Client: This site mixes acidic and basic side chains with greasy ones, across helices and loops. How does a nanobody cover the hydrophobic parts without leaving charges buried and unpaired?

The target is a DUF2249 domain-containing protein from Nitrososphaerota: MRIVTKESSDILSELKRLVGAYGEILEEYGGFAIKIIDERKFPWPDVCQLLLRLNHEVWIERRGDGLYMVSKPVSD

The starting nanobody is: QVQLQESGGGLVQPGGSLRLSCSASGSDLSEYSFGWYRQALGKQRELVANISPFGNTNYIDSVKGRFTISRDNAKNMVYLQMNSLKPEDTAVYFCNARQIIGFGKLIIEEYWGQGTQVTVSS

Here is the predicted structure of the unmutated complex.
Amino acid sequence: MRIVTKESSDILSELKRLVGAYGEILEEYGGFAIKIIDERKFPWPDVCQLLLRLNHEVWIERRGDGLYMVSKPVSD
Amino acid sequence: QVQLQESGGGLVQPGGSLRLSCSASGSDLSEYSFGWYRQALGKQRELVANISPFGNTNYIDSVKGRFTISRDNAKNMVYLQMNSLKPEDTAVYFCNARQIIGFGKLIIEEYWGQGTQVTVSS
């Protein structure tokens, strides 16, 4: 058994591993903005689970260039 | 504790097929993500295919369309169907299991099998 603790830079790597070619990930103010490239193939539950377990608020918004899943840390 | 054991490797000619199996034992594994990694001689281990607890799959470009990862949660089995095999697919293939166990911080529980050799040669 091997338990690995991952920091914030590893979070981006984990998101990329989940999302693959179906989204584009940007870091924004401690959270993420993930552009949805293929709505039908995007791994909605996997990405939501990761972000919610990081204690982020998660929402969907339409921006000028497409649809985004956005997350930000829950504020103190 | 999770134990992983791969099987199904062997020698095959180019264009041939193999099906790798990974038997997982220990606890309820329905919440785990599973992956197949491979390591060719003199190279670093690379992810080949991944399947999430929700059934979402990802593949590296070089195997897309030729390899299929699948899981059977009732039997705690993970499979890699490998078709149209090429010499460059020659490697030791490892089964991997991962689960996110943290809150507020990314903590990943990860397990590896011992590997199974796949050799593609004429």
């Amino acid at each position: 058994m091997r338990i690995v603790t991952k920091e914030s830079s590893d979070i981006l790597s984990e998101l990329k591993r989940l999302v693959g070619a179906y989204g584009e990930i940007l870091e924004e103010y401690g959270g993420f903005a993930i552009k949805i490239i293929d709505e039908r193939k995007f791994p909605w539950p996997d990405v939501c689970q990761l972000l919610l377990r990081l204690n982020h608020e998660v929402w969907i918004e339409r921006r000028g260039d497409g649809l985004y899943m956005v997350s930000k840390p829950v504020s103190d | 504790q999770v134990q992983l054991q791969e099987s199904g490797g062997g020698l095959v000619q180019p264009g041939g097929s193999l099906r790798l199996s990974c038997s997982a034992s220990g606890s309820d594994l329905s919440e785990y993500s599973f992956g197949w990694y491979r390591q060719a001689l003199g190279k670093q281990r690379e992810l080949v295919a991944n399947i999430s607890p929700f059934g979402n799959t990802n593949y590296i470009d070089s195997v897309k369309g030729r390899f299929t990862i699948s899981r059977d949660n009732a039997k705690n089995m993970v499979y890699l169907q490998m078709n149209s095999l090429k010499p460059e697919d020659t490697a030791v293939y490892f089964c991997n299991a991962r689960q996110i166990i943290g809150f507020g911080k990314l903590i990943i529980e990860e397990y590896w099998g011992q590997g199974t050799q796949v050799t593609v040669s004429s």

Consultant: It has to match both shape and chemistry. Structures and binding outcomes here are computed predictions, not assay measurements. Numbering runs sequentially along each chain, without an antibody scheme. Each variant is built on, and compared with, the best design so far, the baseline.

Client: In CDR3, binder Glu110 only brushes target Met1, Arg2 and Val4. Does E110Q leave predicted binding better or worse?

Consultant: Neither; it looks about equal, so the baseline stays. Glutamine grazes target Val4, Thr5 and Lys6, suggesting that the charge contributes little in this design.

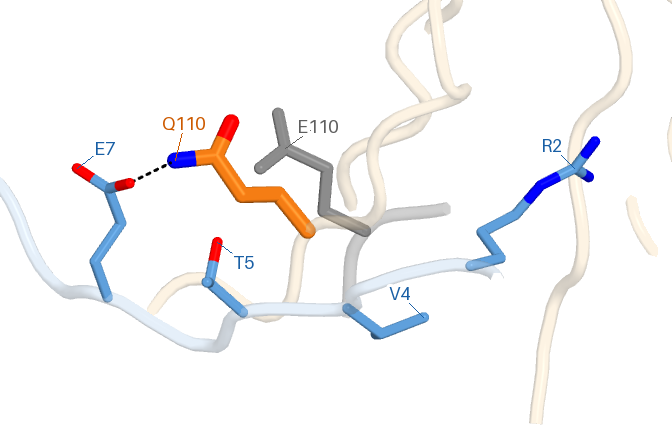
E110Q near target Arg2, Val4, Thr5 and Glu7, with the old side chain gray, the new one orange and target residues blue. Dashes in these pictures mark polar contacts in a single prediction; only those that persist from model to model count as bonds in the text.

Client: Binder Ser33 in CDR1 grazes target Arg17, and Ser52 in CDR2 hydrogen-bonds to target Asp46. Is modelled binding worse or better with S33N plus S52P?

Consultant: Far worse, with no reliable placement on the target. Proline removes the hydroxyl and constrains the backbone, but either replacement could be responsible.

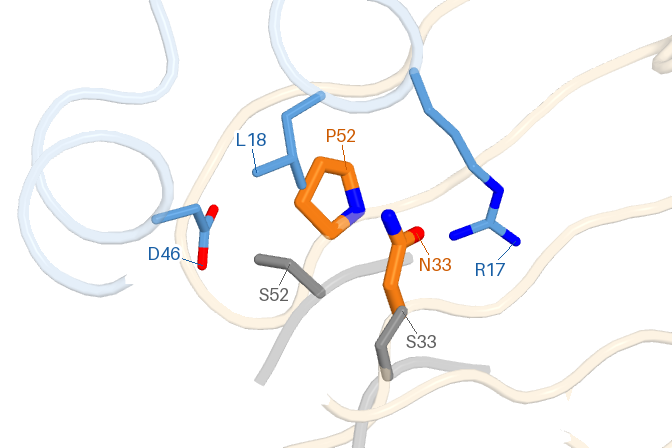
S33N and S52P with target Arg17, Leu18 and Asp46.

Client: In CDR3, binder Ile107 lightly touches target Val4 and Thr5, while Ile108 skims Ile3, Val4, Lys6 and Glu14. Do I107K and I108M together sacrifice predicted strength?

Consultant: No, it improves, and both enter the baseline. Lys107 has no lasting contact, while Met108 forms a backbone hydrogen bond with target Val4. Binder Ile100 gains packing against target Glu14, and binder Leu106 against Arg53 and Leu54. The loop seems to settle better, though neither replacement can take sole credit.

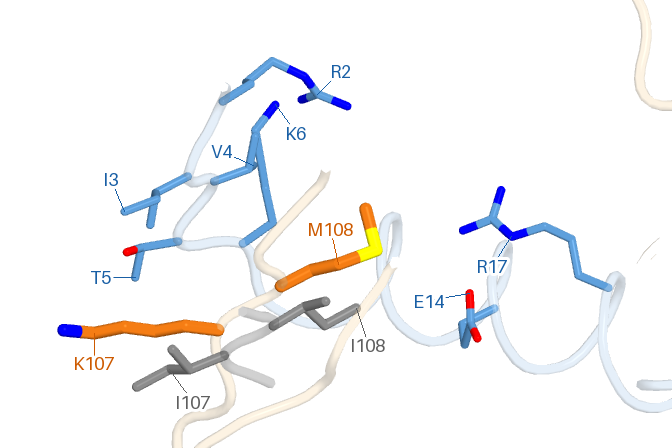
I107K and I108M with target Ile3, Val4, Thr5, Lys6 and Glu14.

Client: Binder Leu106 now nestles against target Ile11, Arg53 and Leu54. How should L106M rank in predicted binding?

Consultant: Far below the baseline. Methionine keeps target Ile11 and Leu54, reaches Leu50 and Lys6, and bonds backbone to backbone with Lys6, but loses Arg53. Branched leucine may fit better than a flexible chain, though the contacts hardly explain so large a drop.

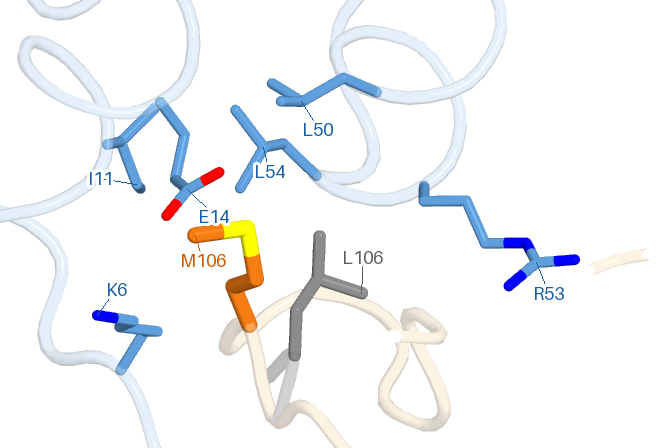
L106M among target Lys6, Ile11, Leu50, Arg53 and Leu54.

Client: Binder Ser52 bonds to target Asp46, and binder Glu110 now makes a salt bridge and a backbone bond with target Arg2. Do S52Y and E110R leave predicted binding better or worse?

Consultant: Far worse, and no dependable pose emerges. Tyrosine could crowd target Asp46, and arginine could repel Arg2; the two effects cannot be separated.

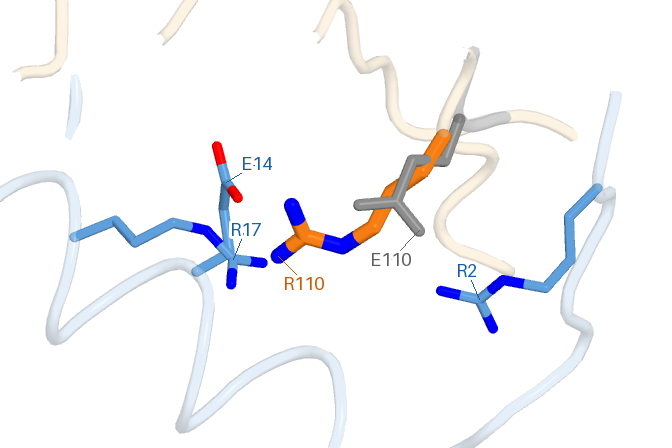
E110R, with the variant overlaid on the earlier design's pose, near target Arg2, Glu14 and Arg17.

Client: Binder Phe54 in CDR2 lies against target Pro45, Asp46 and Gln49, while Lys107 has no stable partner. Is modelled binding worse or better with F54D plus K107W?

Consultant: Far worse; the binding arrangement becomes uncertain. Aspartate would trade a hydrophobic ring for a negative charge beside target Asp46, although the bulky tryptophan may also contribute.

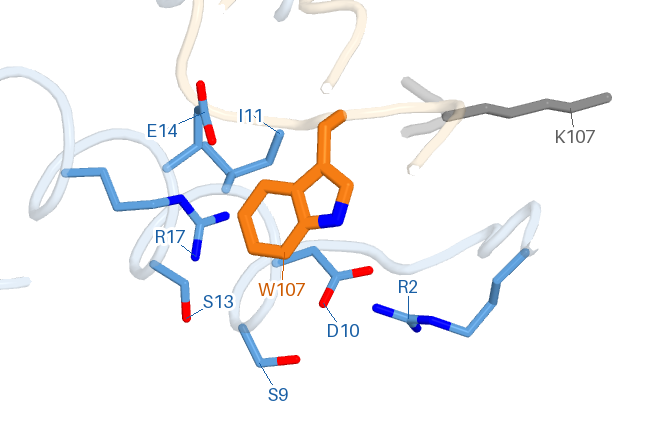
K107W, with the variant overlaid on the earlier design's pose, near target Arg2, Asp10, Ile11, Glu14 and Arg17.

Client: Given that binder Lys107 holds nothing steadily, does K107V alone sacrifice predicted strength?

Consultant: Yes. Valine only grazes target Ile3, Val4 and Thr5. Despite new contacts elsewhere, binder Ile100 loses target Glu14, and binder Leu106 loses Arg53 and Leu54, undoing the earlier packing gains. Perhaps lysine, comfortable in water, lets the loop seat its neighbors better.

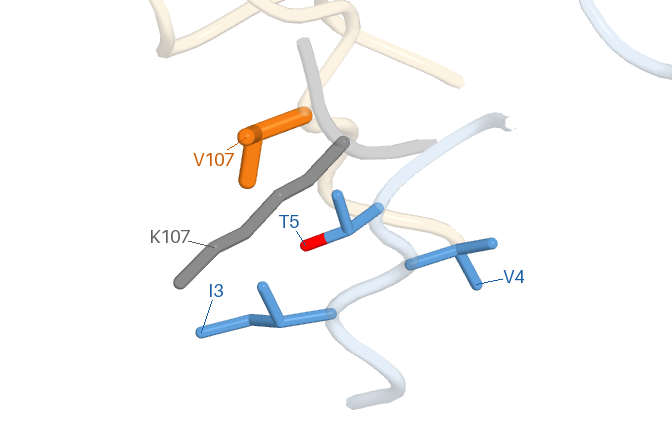
K107V beside target Ile3, Val4 and Thr5.

Client: Binder Ile100 in CDR3 rests against target Glu14 and Leu50, its backbone bonded to Arg53. Where does I100V rank in predicted binding?

Consultant: Below the baseline. Valine retains target Leu50 and the Arg53 bond but loses Glu14, while binder Leu106 gains a backbone bond to target Ser8. One carbon shorter, valine probably underfills the space.

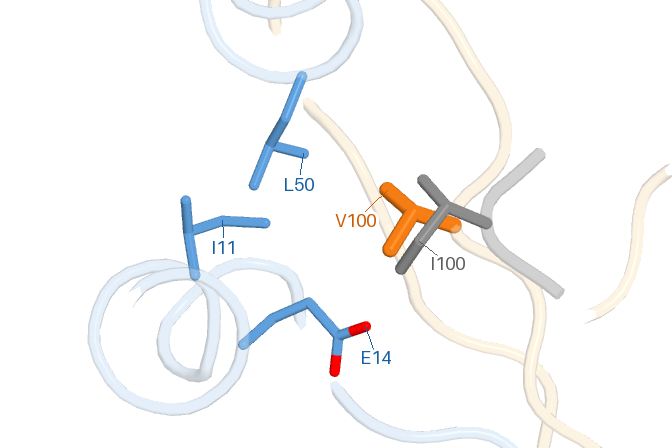
I100V with target Ile11, Glu14 and Leu50.

Client: At that same isoleucine, between target Glu14 and Leu50, does I100R leave predicted binding better or worse?

Consultant: Far worse, without a trustworthy pose. Arginine might in principle pair with target Glu14, but a long, charged side chain probably suits neither hydrophobic Leu50 nor positive Arg53.

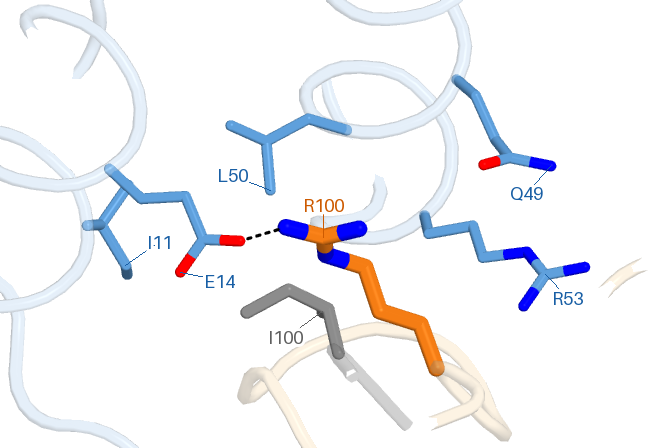
I100R with target Ile11, Glu14, Gln49, Leu50 and Arg53.

Client: Binder Arg98 in CDR3 forms a salt bridge with target Glu14 and lies against Arg17 despite their like charges. Is modelled binding worse or better with R98Y?

Consultant: Worse. Tyrosine hydrogen-bonds to both and leans against Glu14, and binder Asn56 gains a bond to the backbone of target Leu18. The salt bridge appears to be worth more than relief from the repulsion.

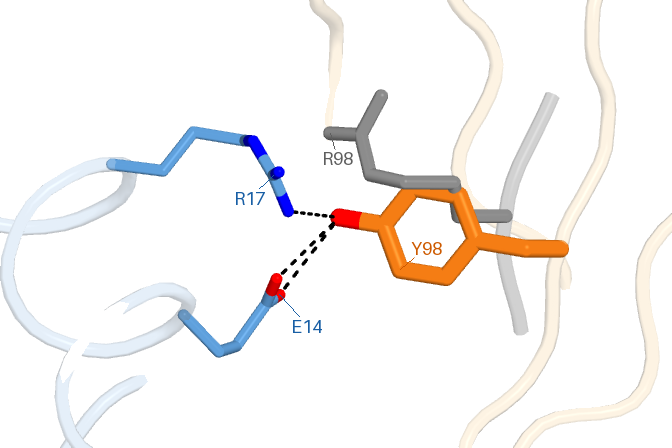
R98Y with target Glu14 and Arg17.

Client: R98K keeps a positive charge where arginine meets target Glu14 and Arg17. Does it sacrifice predicted strength?

Consultant: Yes. Lysine stays near target Arg17 but loses the salt bridge and packing, and binder Ile100 also loses target Glu14. Arginine's reach and flat guanidinium group seem to matter, beyond charge alone.

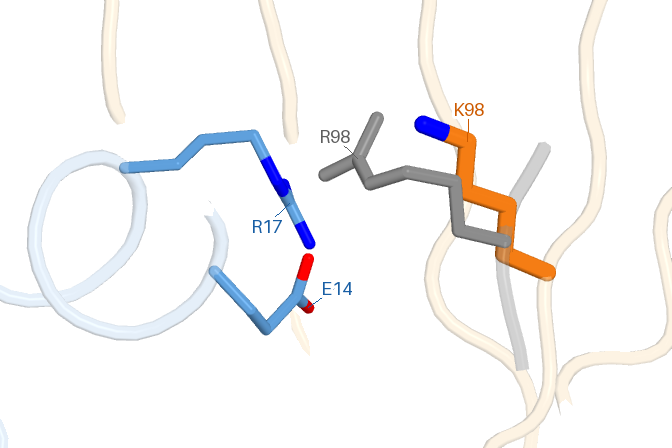
R98K with target Glu14 and Arg17.

Client: Binder Asn56 in CDR2 sits against target Pro43. How should N56S rank in predicted binding?

Consultant: Above the baseline, so it is carried forward. Serine keeps that contact, and binder Arg98 gains packing against target Glu14. A smaller residue may ease the fit, but the local contacts offer no clear explanation.

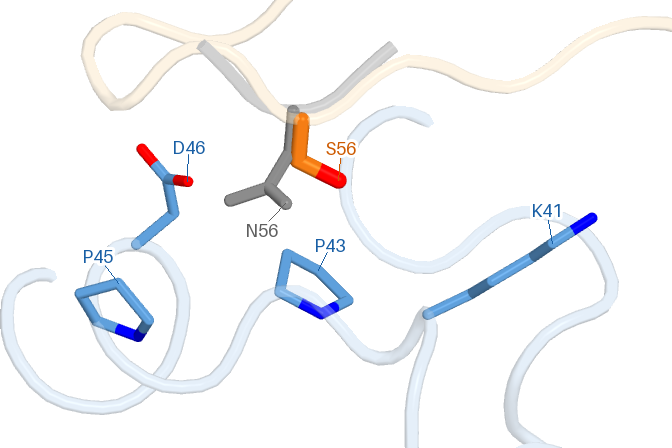
N56S near target Lys41, Pro43, Pro45 and Asp46.

Client: Binder Asn50 in CDR2 currently just skims target Arg17 and Leu18. Does N50V leave predicted binding better or worse?

Consultant: Better, and it joins the baseline. Valine presses against target Arg17, which gains hydrogen bonds from binder Ser33, Tyr37 and Asn96, although binder Glu31 loses its salt bridge to target Arg53. Valine probably supports the arginine's hydrocarbon stem while polar neighbors satisfy its charged tip.

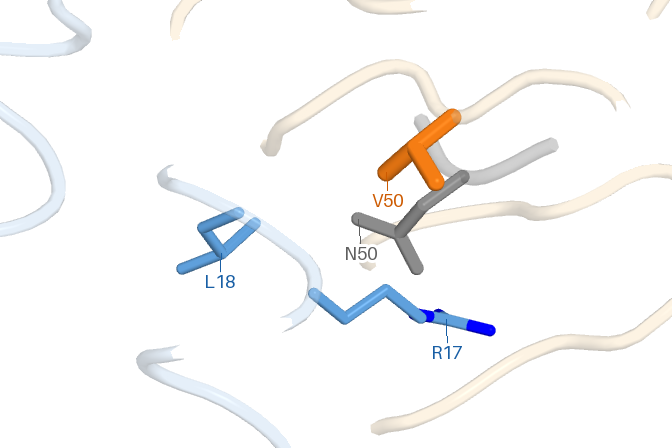
N50V with target Arg17 and Leu18.

Client: Binder Asn96 in CDR3 supplies one of those bonds to target Arg17. Is modelled binding worse or better with N96Q?

Consultant: Worse. Glutamine keeps the bond, but the nanobody's framework residues Tyr37 and Leu47 lose their hold on target Arg17. The extra length probably nudges the arginine out of position.

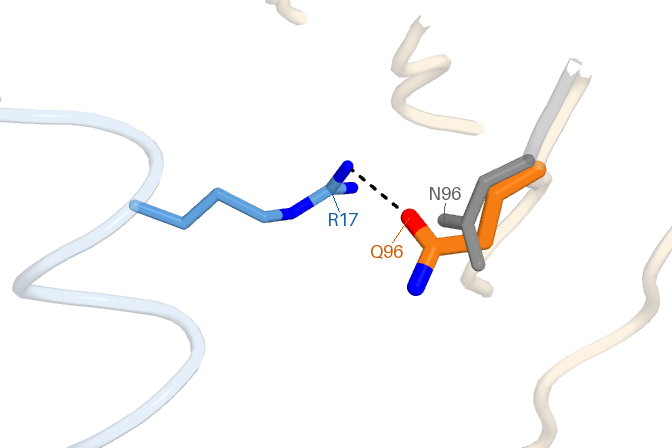
N96Q beside target Arg17.

Client: Binder Ser33 now hydrogen-bonds to target Glu14 and Arg17. Does S33R sacrifice predicted strength?

Consultant: Yes, severely. Arginine forms a salt bridge with target Glu14, but the pose shifts, and binder Tyr37, Leu47 and Val50 all lose target Arg17. New contacts elsewhere do not compensate. A large cation likely disrupts the pocket holding Arg17.

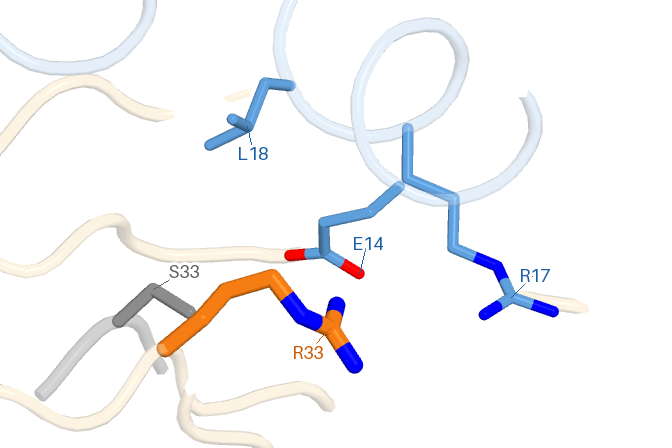
S33R with target Glu14, Arg17 and Leu18.

Client: Binder Phe54 covers target Pro45, Asp46 and Gln49, with a backbone bond to Asp46. Where does F54L rank in predicted binding?

Consultant: About level with the baseline, which stays. Leucine keeps the contacts with target Pro45 and Asp46 but loses Gln49, and binder Thr57 loses its backbone bond to target Tyr22. Hydrophobic cover appears sufficient without an aromatic ring.

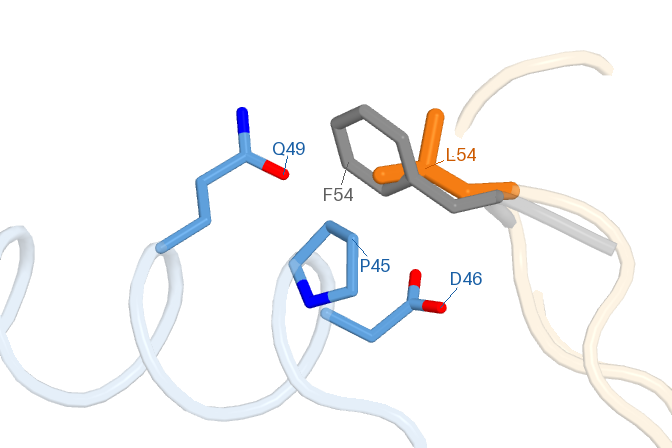
F54L with target Pro45, Asp46 and Gln49.

Client: Binder Phe34 in CDR1 grazes target Arg17, and Gly104 in CDR3 bonds backbone to backbone with target Arg53. Do F34P and G104I leave predicted binding better or worse?

Consultant: Far worse. Both contacts persist, and isoleucine adds packing against target Asn55, but binder Phe103 loses Asn55 and binder Glu109 loses its salt bridge to target Arg2. Proline may disturb the nanobody's fold, or isoleucine may strain a turn that needs glycine; neither is isolated.

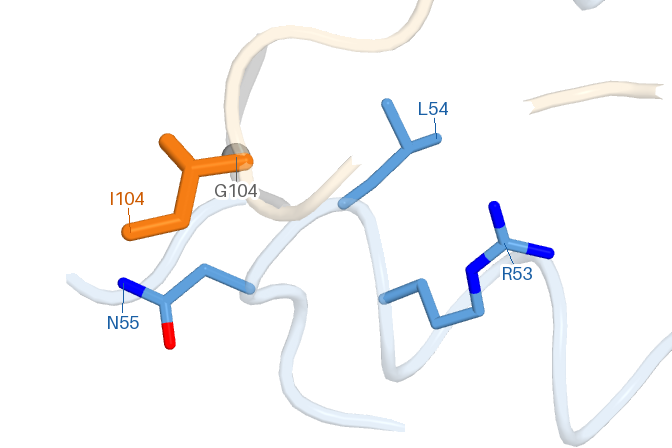
G104I with target Arg53, Leu54 and Asn55.

Client: Which design is best overall?

Consultant: The one carrying N50V, N56S, I107K and I108M. Its predicted binding is far better than the start's, and its interface is modelled with confidence.

Its sequence is: QVQLQESGGGLVQPGGSLRLSCSASGSDLSEYSFGWYRQALGKQRELVAVISPFGSTNYIDSVKGRFTISRDNAKNMVYLQMNSLKPEDTAVYFCNARQIIGFGKLKMEEYWGQGTQVTVSS

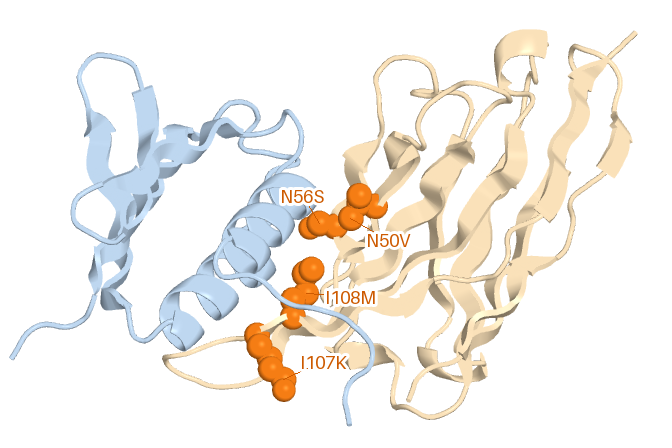
The final complex, with the target pale blue, the binder pale orange and side chains that differ from the start as orange spheres.

Client: What does this target want from a binder?

Consultant: The predictions favor a fitted pocket for target Arg17, with binder Val50 and Leu47 providing packing, and Ser33, Tyr37 and Asn96 providing hydrogen bonds. Beside it, target Glu14 is best served by arginine at binder position 98.

They favor branched hydrophobic side chains, binder Ile100 and Leu106, against target Ile11, Leu50, Leu54 and Arg53, with the CDR3 backbone bonded to Arg53. Lysine is preferred over valine at binder position 107. Around target Pro43, Pro45 and Asp46, the favored CDR2 has serine at 56, phenylalanine or leucine at 54, and a hydrogen-bonding Ser52, though that serine is never replaced alone.

They argue against lengthening binder residues 33 or 96, shrinking or charging 100, and using methionine at 106. Above all, avoid buying a new contact at the cost of the fit around target Arg17 or the hydrophobic packing of CDR3.